User: Which surface does this antibody Fv cover on its target, a four-helix bundle protein from Candidatus Peribacteria?

Target: MHIRMHEKLIVWQESHKLCVWVYQLTGKFPDRERFGLITQMQRASFSVSANIAEGNRRRTTRDKIRFLNISAASLEEVHSGFFLAKDLQYISLEEFHKTDIFINRVSYLLMRFTIALKNV

Starting design: VH: QVQLQQSGAELAKPGASVNLSCKASGYTFDYSSIHWVKQRPGQGLEWIGYIILEDGKTSYNQQFKDKATLTADKSSSTAYMQLSRLTYEDSSVYYCARDEETEFFFLDGMAVWGTGTTVTVSS VL: DVLMTQIPLSLPVSLGDQASISCRSSQNLQRGNGDTSLEWYLQKPGQSPKLLIYKASNRASGVPDRFSGSGSGTDFTLKISRVEAEDLGVYYCFQTKHDNRTFGSGTKLEIK

A model of the two together, with the target as the first chain:
């Protein structure tokens, strides 16, 4: 079976899992958020993994890093959304903390990948 | 096949401390919370707190914050509870329990329970 | 703290009876997303507690459909349509909305 290059990247794999999880967890949000917070967070979480994949096909290291910075910024948007969801009681404090752990893992992998690209 | 294996019974004197352990097995994804629950003989259940194995973040019942200290060892998937300055009221069975998880989501509720550790405080 | 009051404290039944156990919380357990942060547990004699119901009305995996949970806000009910011997034990409600989570006092289901 042919596997595309970004599928081999741990940072992409973990960001994809985060994206799936964001889609599932935002399903717990009330219906009034369907075109508000739900849509915004789902788009941001997709942007994390999508920009890793796109950056991986860019020719220059500078371009690759530019796309990884976009992924990192989208990841912060996802965190801000979950912080708001916690304060609106759409998710529990326990659930919010678990989102923070997962987001921090992806953030760490993005940082490590960016550093590796700079040292090439 | 998820299991929580708790440490054996403890006998202690008033004023001492004890350490209890709860080892999780059968999980591959370790964002779960390990909760601790106290039950005095013939009495109901009291929630003590939880710890998340991944990073050791804790939340405590206010009544237990000066009694119980929760820690975790991520590499061994083991949660620990230290009970300090023991009194006769600390004689109880102590359970650990955790949520059930899917690959991408955590289900509500304490779905998996250990068999309990009996602590006896006696002069 | 959120007080969780269970009624009755003891419920004698014959096998095959319908049983009904009440739980009242001192505070509303509904969250901003509409979910109700109320769980039910059964502790059989000599055993660890077992999760029966989460979010007031959802049966946990492997729980027979003779168990049903209902209620919202502050008043909750667990019903058993036909009591079997394996259902005997102490039932606890448990709230998870507030960080200082609390169990009810328990309801003992026992044979008349």
């Amino acid at each position: 079976m042919h596997i595309r290059m970004h599928e081999k990247l741990i940072v992409w794999q973990e960001s994809h899992k985060l994206c799936v999880w964001v889609y599932q967890l935002t399903g717990k949000f009330p219906d009034r958020e369907r075109f508000g917070l739900i849509t915004q967070m789902q788009r941001a979480s997709f942007s994390v993994s999508a920009n890793i994949a796109e950056g991986n096909r860019r020719r220059t290291t500078r371009d690759k890093i530019r796309f990884l910075n976009i992924s990192a910024a989208s990841l912060e948007e996802v965190h801000s959304g979950f912080f708001l969801a916690k304060d609106l009681q759409y998710i529990s404090l326990e659930e919010f903390h678990k989102t923070d752990i997962f987001i921090n893992r992806v953030s760490y992998l993005l940082m490590r990948f960016t550093i590796a690209l700079k040292n090439v | 096949q998820v299991q929580l294996q708790q440490s054996g019974a403890e006998l202690a004197k008033p004023g001492a401390s004890v350490n209890l352990s709860c080892k999780a097995s059968g999980y591959t994804f370790d964002y779960s919370s390990i909760h601790w629950v106290k039950q005095r003989p013939g009495q109901g259940l009291e929630w003590i707190g939880y710890i998340i194995l991944e990073d050791g973040k804790t939340s405590y019942n206010q009544q237990f914050k000066d009694k119980a200290t929760l820690t975790a060892d991520k590499s061994s998937s083991t949660a620990y509870m230290q009970l300090s300055r023991l009194t006769y009221e600390d004689s109880s069975v102590y359970y650990c329990a955790r949520d059930e998880e899917t690959e991408f989501f955590f289900l509500d509720g304490m779905a998996v329970w250990g068999t309990g550790t009996t602590v006896t405080v006696s002069s | 703290d959120v007080l969780m009051t269970q009624i009755p404290l003891s419920l004698p039944v014959s096998l095959g009876d319908q049983a009904s156990i009440s739980c009242r919380s001192s505070q509303n357990l509904q969250r901003g997303n509409g979910d109700t942060s109320l769980e039910w547990y059964l502790q059989k004699p000599g055993q660890s507690p077992k999760l029966l119901i989460y979010k007031a009305s959802n049966r946990a995996s492997g729980v027979p459909d003779r168990f049903s949970g209902s209620g919202s806000g502050t008043d909750f009910t667990l019903k058993i349509s036909r009591v079997e011997a394996e259902d005997l034990g102490v039932y606890y409600c448990f709230q998870t909305k507030h960080d200082n989570r609390t169990f009810g006092s328990g309801t003992k289901l026992e044979i008349k």

Model: It covers helical stretches around Trp21 and from Glu94 to Arg105, plus loops near Phe29 and Tyr90. Every structure and binding verdict here comes from computation rather than experiment. Numbering is sequential along each chain, and residues without a chain label are the target's. Each mutant is compared with the reference, the best design so far.

User: What do heavy-chain F29Y and S33N do? Heavy-chain Phe29 grazes Phe102, and heavy-chain Ser33 hydrogen-bonds to Glu94 and Lys98.

Model: The mutant ranks far worse, with no reliable pose. Asparagine may fit poorly where the small serine bridges two charges, though either substitution could be responsible.

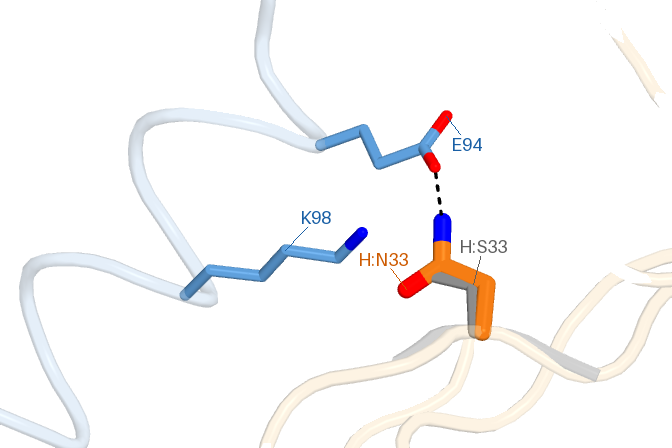
Heavy-chain S33N beside Glu94 and Lys98, with the old side chain gray, the new one orange and target residues blue. These views use one predicted model apiece and draw its polar contacts as dashes; the text counts only contacts that most of the models share.

User: And heavy-chain S33P, at that same serine, with light-chain D99G, whose aspartate brushes Leu93?

Model: A large predicted loss, again without a trustworthy pose. Proline has no hydroxyl to take over the serine's bonds, which may contribute.

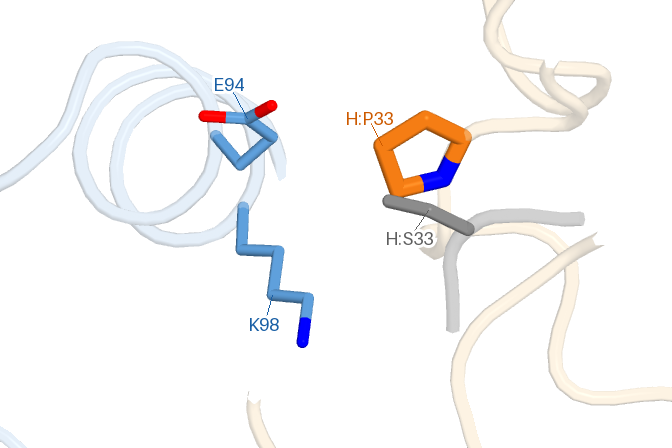
Heavy-chain S33P beside Glu94 and Lys98.

User: What about heavy-chain S32E with light-chain G32S, D35T and N58E? Heavy-chain Ser32 grazes Lys98, the glycine's backbone hydrogen-bonds to Arg32 and Gln89, and the others lack stable contacts.

Model: This mutant is less likely to bind, by the model. Its placement is uncertain, so the cause is too.

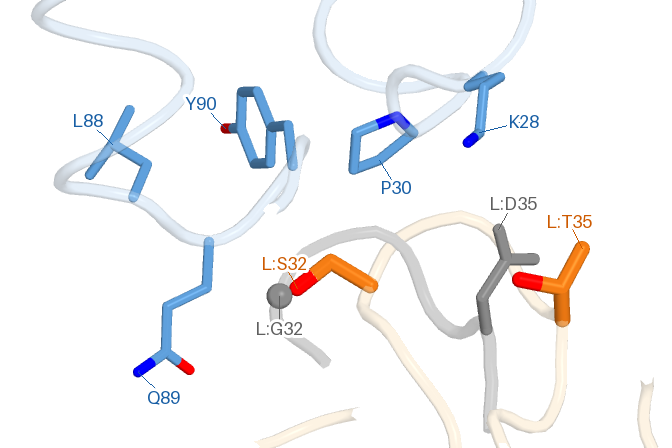
Light-chain G32S and D35T near Lys28, Gln89 and Tyr90.

User: Heavy-chain Asp108 forms a salt bridge with Lys28 but sits near the like-charged Glu95. How does heavy-chain D108L fare with light-chain D99M, beside Leu93?

Model: It ranks worse. Neither new residue holds a contact, and heavy-chain Leu107 gains Glu95 while heavy-chain Tyr31 loses Arg105. Losing the Lys28 bridge without a replacement may outweigh the relief from repulsion.

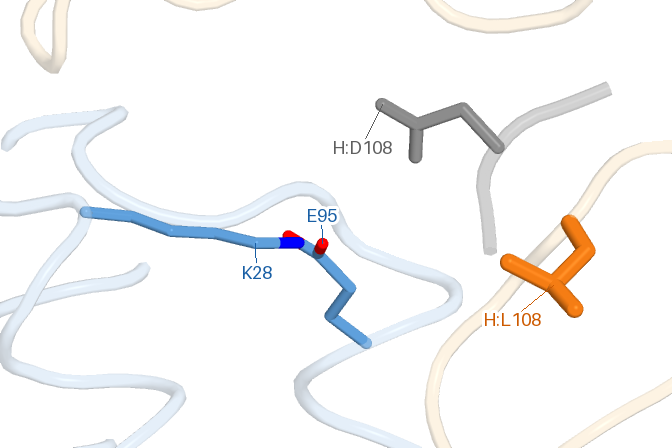
Heavy-chain D108L near Lys28 and Glu95.

User: Suppose that aspartate changes through heavy-chain D108N, alongside light-chain D35E, at a position with no stable contact?

Model: That is a predicted gain, and the mutant becomes the reference. The asparagine makes no lasting contact, but light-chain Glu35, longer than aspartate, now pairs with Lys28. Together they plausibly preserve a salt bridge while removing a negative charge near Glu95.

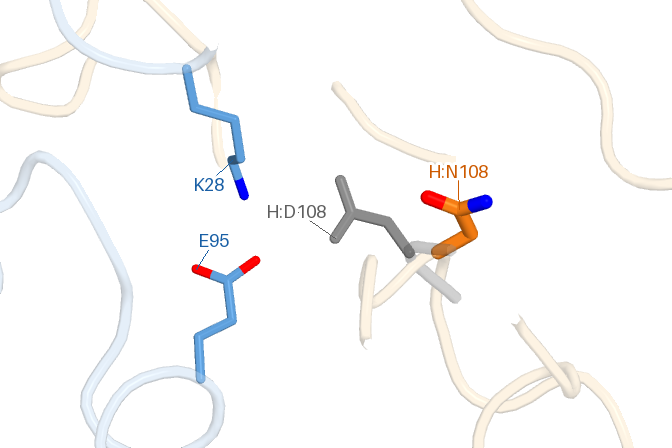
Heavy-chain D108N near Lys28 and Glu95.

User: What of heavy-chain Y50S, D99H and L107S with light-chain G32V? The tyrosine hydrogen-bonds to His97 and the Glu94 backbone, the aspartate pairs with Lys98, the leucine lies against Glu94 and Glu95, and the glycine bonds to Arg32 and Gln89.

Model: They are predicted to impair binding severely. No dependable pose emerges, perhaps because so many interactions are disturbed at once.

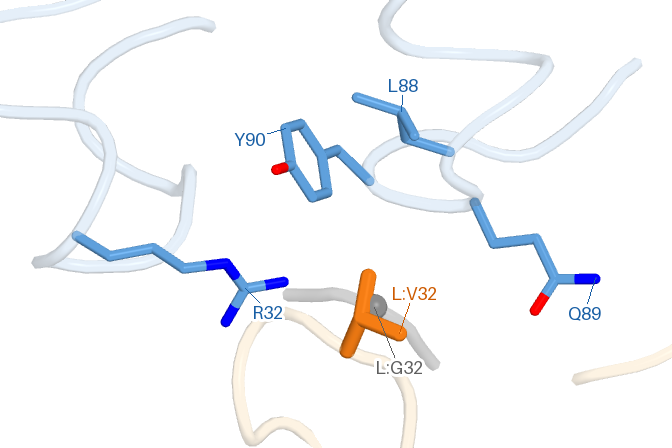
Light-chain G32V near Arg32, Gln89 and Tyr90.

User: And heavy-chain S32E with light-chain K97F? The serine now has no stable contact, and the lysine skims Gln89.

Model: The pair is predicted to be neutral, so the reference stays. The glutamate finds no partner, while the phenylalanine rests on Gln89. That packing may be offset by the loss of heavy-chain Tyr50's bond to the Glu94 backbone and heavy-chain Asp99's bridge to Lys98.

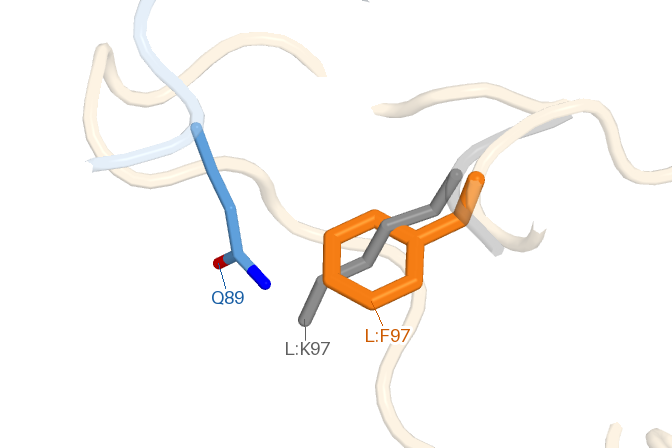
Light-chain K97F beside Gln89.

User: How about heavy-chain L53P, K57R and G109V with light-chain H98F? Only the lysine has stable contacts, touching His97 and pairing with Asp100.

Model: This mutant ranks better and is the new reference. The arginine keeps both interactions and also packs against Asp100, while the other three stay out of contact. Heavy-chain Asn108 now meets Glu94 and hydrogen-bonds to Lys98, although heavy-chain Tyr31 and Tyr50 each lose a hydrogen bond. The new contacts may help, as may loop shape, but no substitution can be singled out.

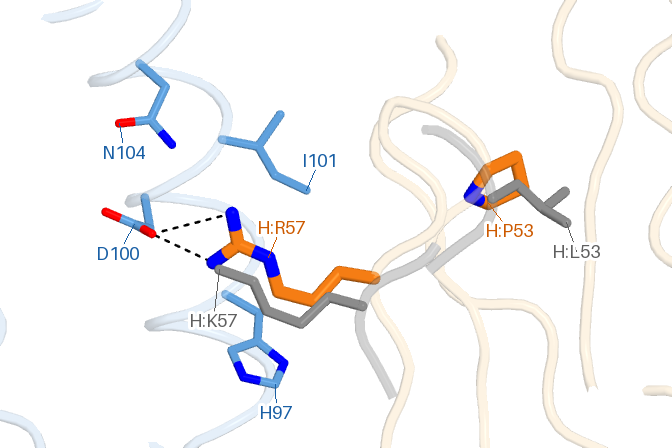
Heavy-chain K57R and L53P near His97, Asp100 and Ile101.

User: What happens with heavy-chain F29Y, Y31F and I52L plus light-chain G32S? Heavy-chain Phe29 has no stable contact, the tyrosine covers Trp21, Ile101 and Phe102, the isoleucine meets His97, Lys98 and Ile101, and the glycine retains its backbone bonds.

Model: They are predicted to be deleterious. Heavy-chain Tyr29 stays out of contact, heavy-chain Phe31 adds Arg105, and the leucine keeps the same partners. However, light-chain Ser32 trades the backbone bonds for contact with Tyr90, and heavy-chain Ser33 loses its bond to Lys98. Extra packing apparently does not repay those hydrogen bonds.

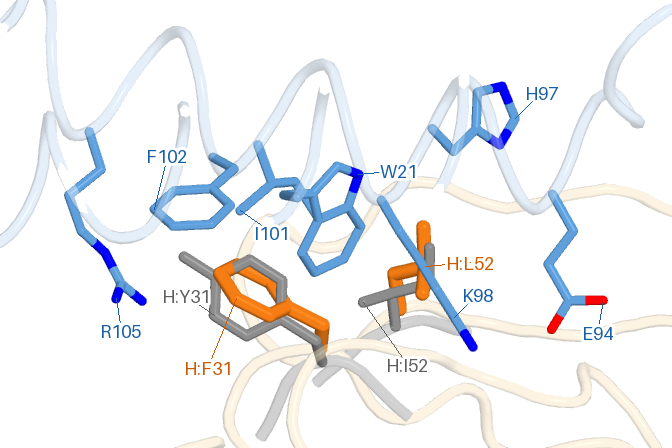
Heavy-chain Y31F and I52L near Trp21, His97, Ile101 and Phe102.

User: And heavy-chain R57K, T58L and F104L with light-chain G32M, at that same glycine? The arginine engages His97 and Asp100, the threonine grazes His97, and the phenylalanine touches Lys17 and Val20.

Model: The result is a predicted loss. Contacts at heavy-chain 57 and 58 persist, but heavy-chain Leu104 reaches only Val20. The methionine lies against Gln89 and Tyr90 without the backbone bonds, suggesting that a side chain here shifts the loop.

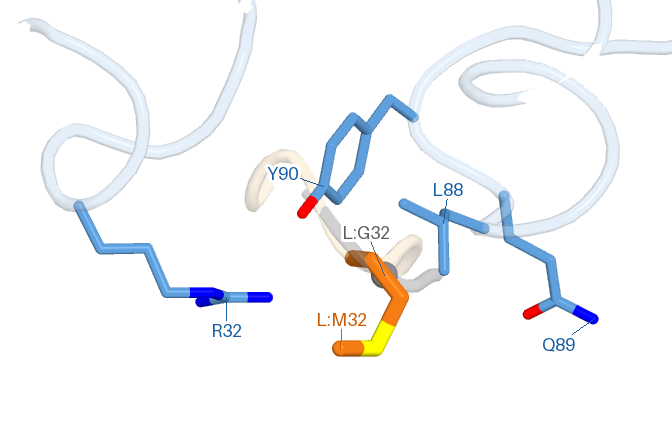
Light-chain G32M near Arg32, Gln89 and Tyr90.

User: What about heavy-chain S33K and I52V? The serine bonds to Glu94 and Lys98, and the isoleucine sits against His97, Lys98 and Ile101.

Model: By the model, this mutant is far less likely to bind, and its pose is unresolved. Like asparagine and proline, lysine may suit this site less than a compact hydroxyl, though the shorter valine could also cost packing.

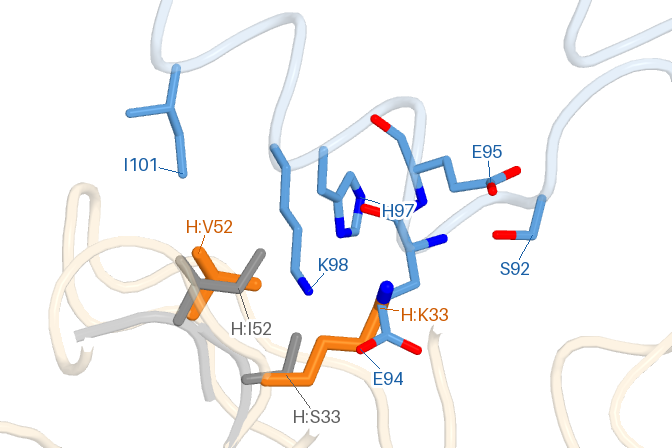
Heavy-chain I52V and S33K near Glu94, His97, Lys98 and Ile101, overlaid on the reference pose.

User: How do heavy-chain Y31H and light-chain D99R do? The tyrosine covers Trp21, Ile101 and Phe102, and the aspartate brushes Leu93.

Model: They rank worse. The arginine also just brushes Leu93, while the histidine only grazes Lys98 and Arg105, and heavy-chain Ile52 loses Lys98. A smaller, more polar ring probably covers the hydrophobic patch poorly.

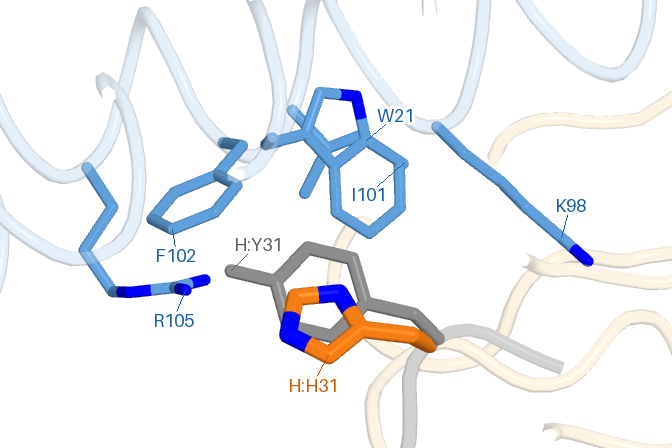
Heavy-chain Y31H near Trp21, Ile101 and Phe102.

User: And light-chain T36I with K97F? The threonine lacks stable contacts, and the lysine skims Gln89.

Model: These are predicted to improve binding, and the mutant becomes the reference. The phenylalanine spreads across Gln89, Tyr90, Ile91 and Ser92, light-chain Arg31 moves from Gln89 toward Lys28, and heavy-chain Tyr50 regains the Glu94 backbone. The isoleucine makes no stable contact. Since the earlier mutant with light-chain K97F was predicted to be neutral, the ring's value seems to depend on its surroundings.

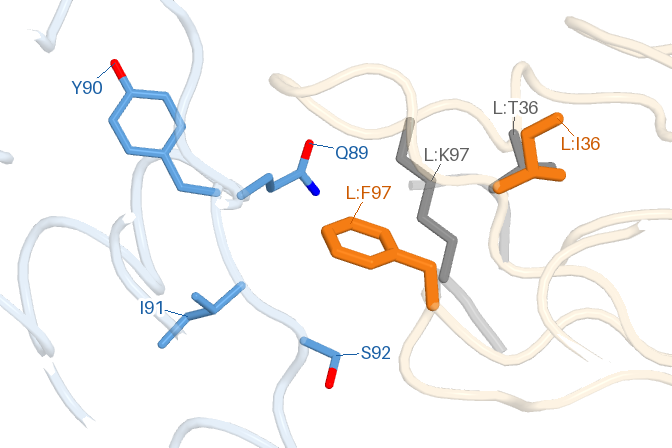
Light-chain K97F and T36I with Gln89, Tyr90, Ile91 and Ser92.

User: What of heavy-chain Y31F and Y50F with light-chain F97R and D99N? Heavy-chain Tyr31 touches Ile101 and Phe102, heavy-chain Tyr50 bonds to Glu94 and His97, the phenylalanine covers Gln89 through Ser92, and the aspartate touches Leu93.

Model: The combination ranks worse. Heavy-chain Phe31 gains Trp21, Lys98 and Arg105, and the asparagine bonds to the Leu93 backbone. But heavy-chain Phe50 loses both hydrogen bonds, and the arginine merely skims Gln89, losses that probably outweigh the gains.

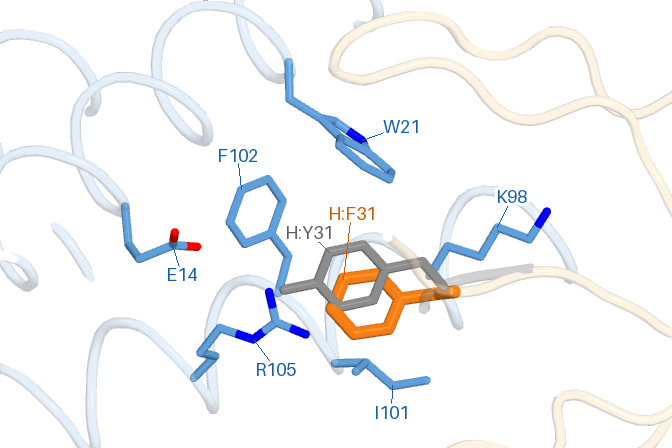
Heavy-chain Y31F near Trp21, Lys98, Ile101, Phe102 and Arg105.

User: Which design is best overall?

Model: The one carrying heavy-chain L53P, K57R, D108N and G109V with light-chain D35E, T36I, K97F and H98F. It ranks far better than the start, with a confidently modelled interface.

Final design: VH: QVQLQQSGAELAKPGASVNLSCKASGYTFDYSSIHWVKQRPGQGLEWIGYIIPEDGRTSYNQQFKDKATLTADKSSSTAYMQLSRLTYEDSSVYYCARDEETEFFFLNVMAVWGTGTTVTVSS VL: DVLMTQIPLSLPVSLGDQASISCRSSQNLQRGNGEISLEWYLQKPGQSPKLLIYKASNRASGVPDRFSGSGSGTDFTLKISRVEAEDLGVYYCFQTFFDNRTFGSGTKLEIK

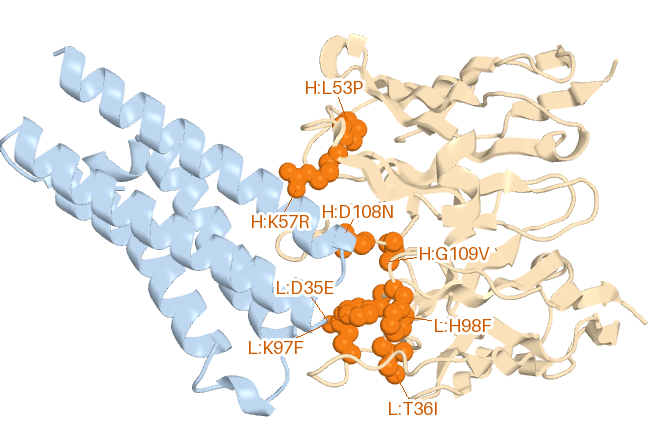
The whole final complex, with the target pale blue, the binder pale orange and side chains that differ from the start as orange spheres.

User: What does this target want from a binder?

Model: Around Glu94, His97 and Lys98, the predictions favor hydrogen-bonding side chains: heavy-chain Ser33, Tyr50 and Asn108. They favor opposite charges, with light-chain Glu35 at Lys28, light-chain Arg101 at Glu94, heavy-chain Asp99 at Lys98 and heavy-chain Arg57 at Asp100. Packing comes from heavy-chain Tyr31 and Ile52 on Ile101, heavy-chain Phe104 and Phe106 on Val20 and Trp21, and light-chain Phe97 on the Tyr90 loop.

Since substitutions always came in groups, the cautions are tentative. The predictions disfavor replacing heavy-chain Ser33 or light-chain Gly32, changing heavy-chain Tyr31 or Tyr50, and leaving Lys28 without an acidic partner.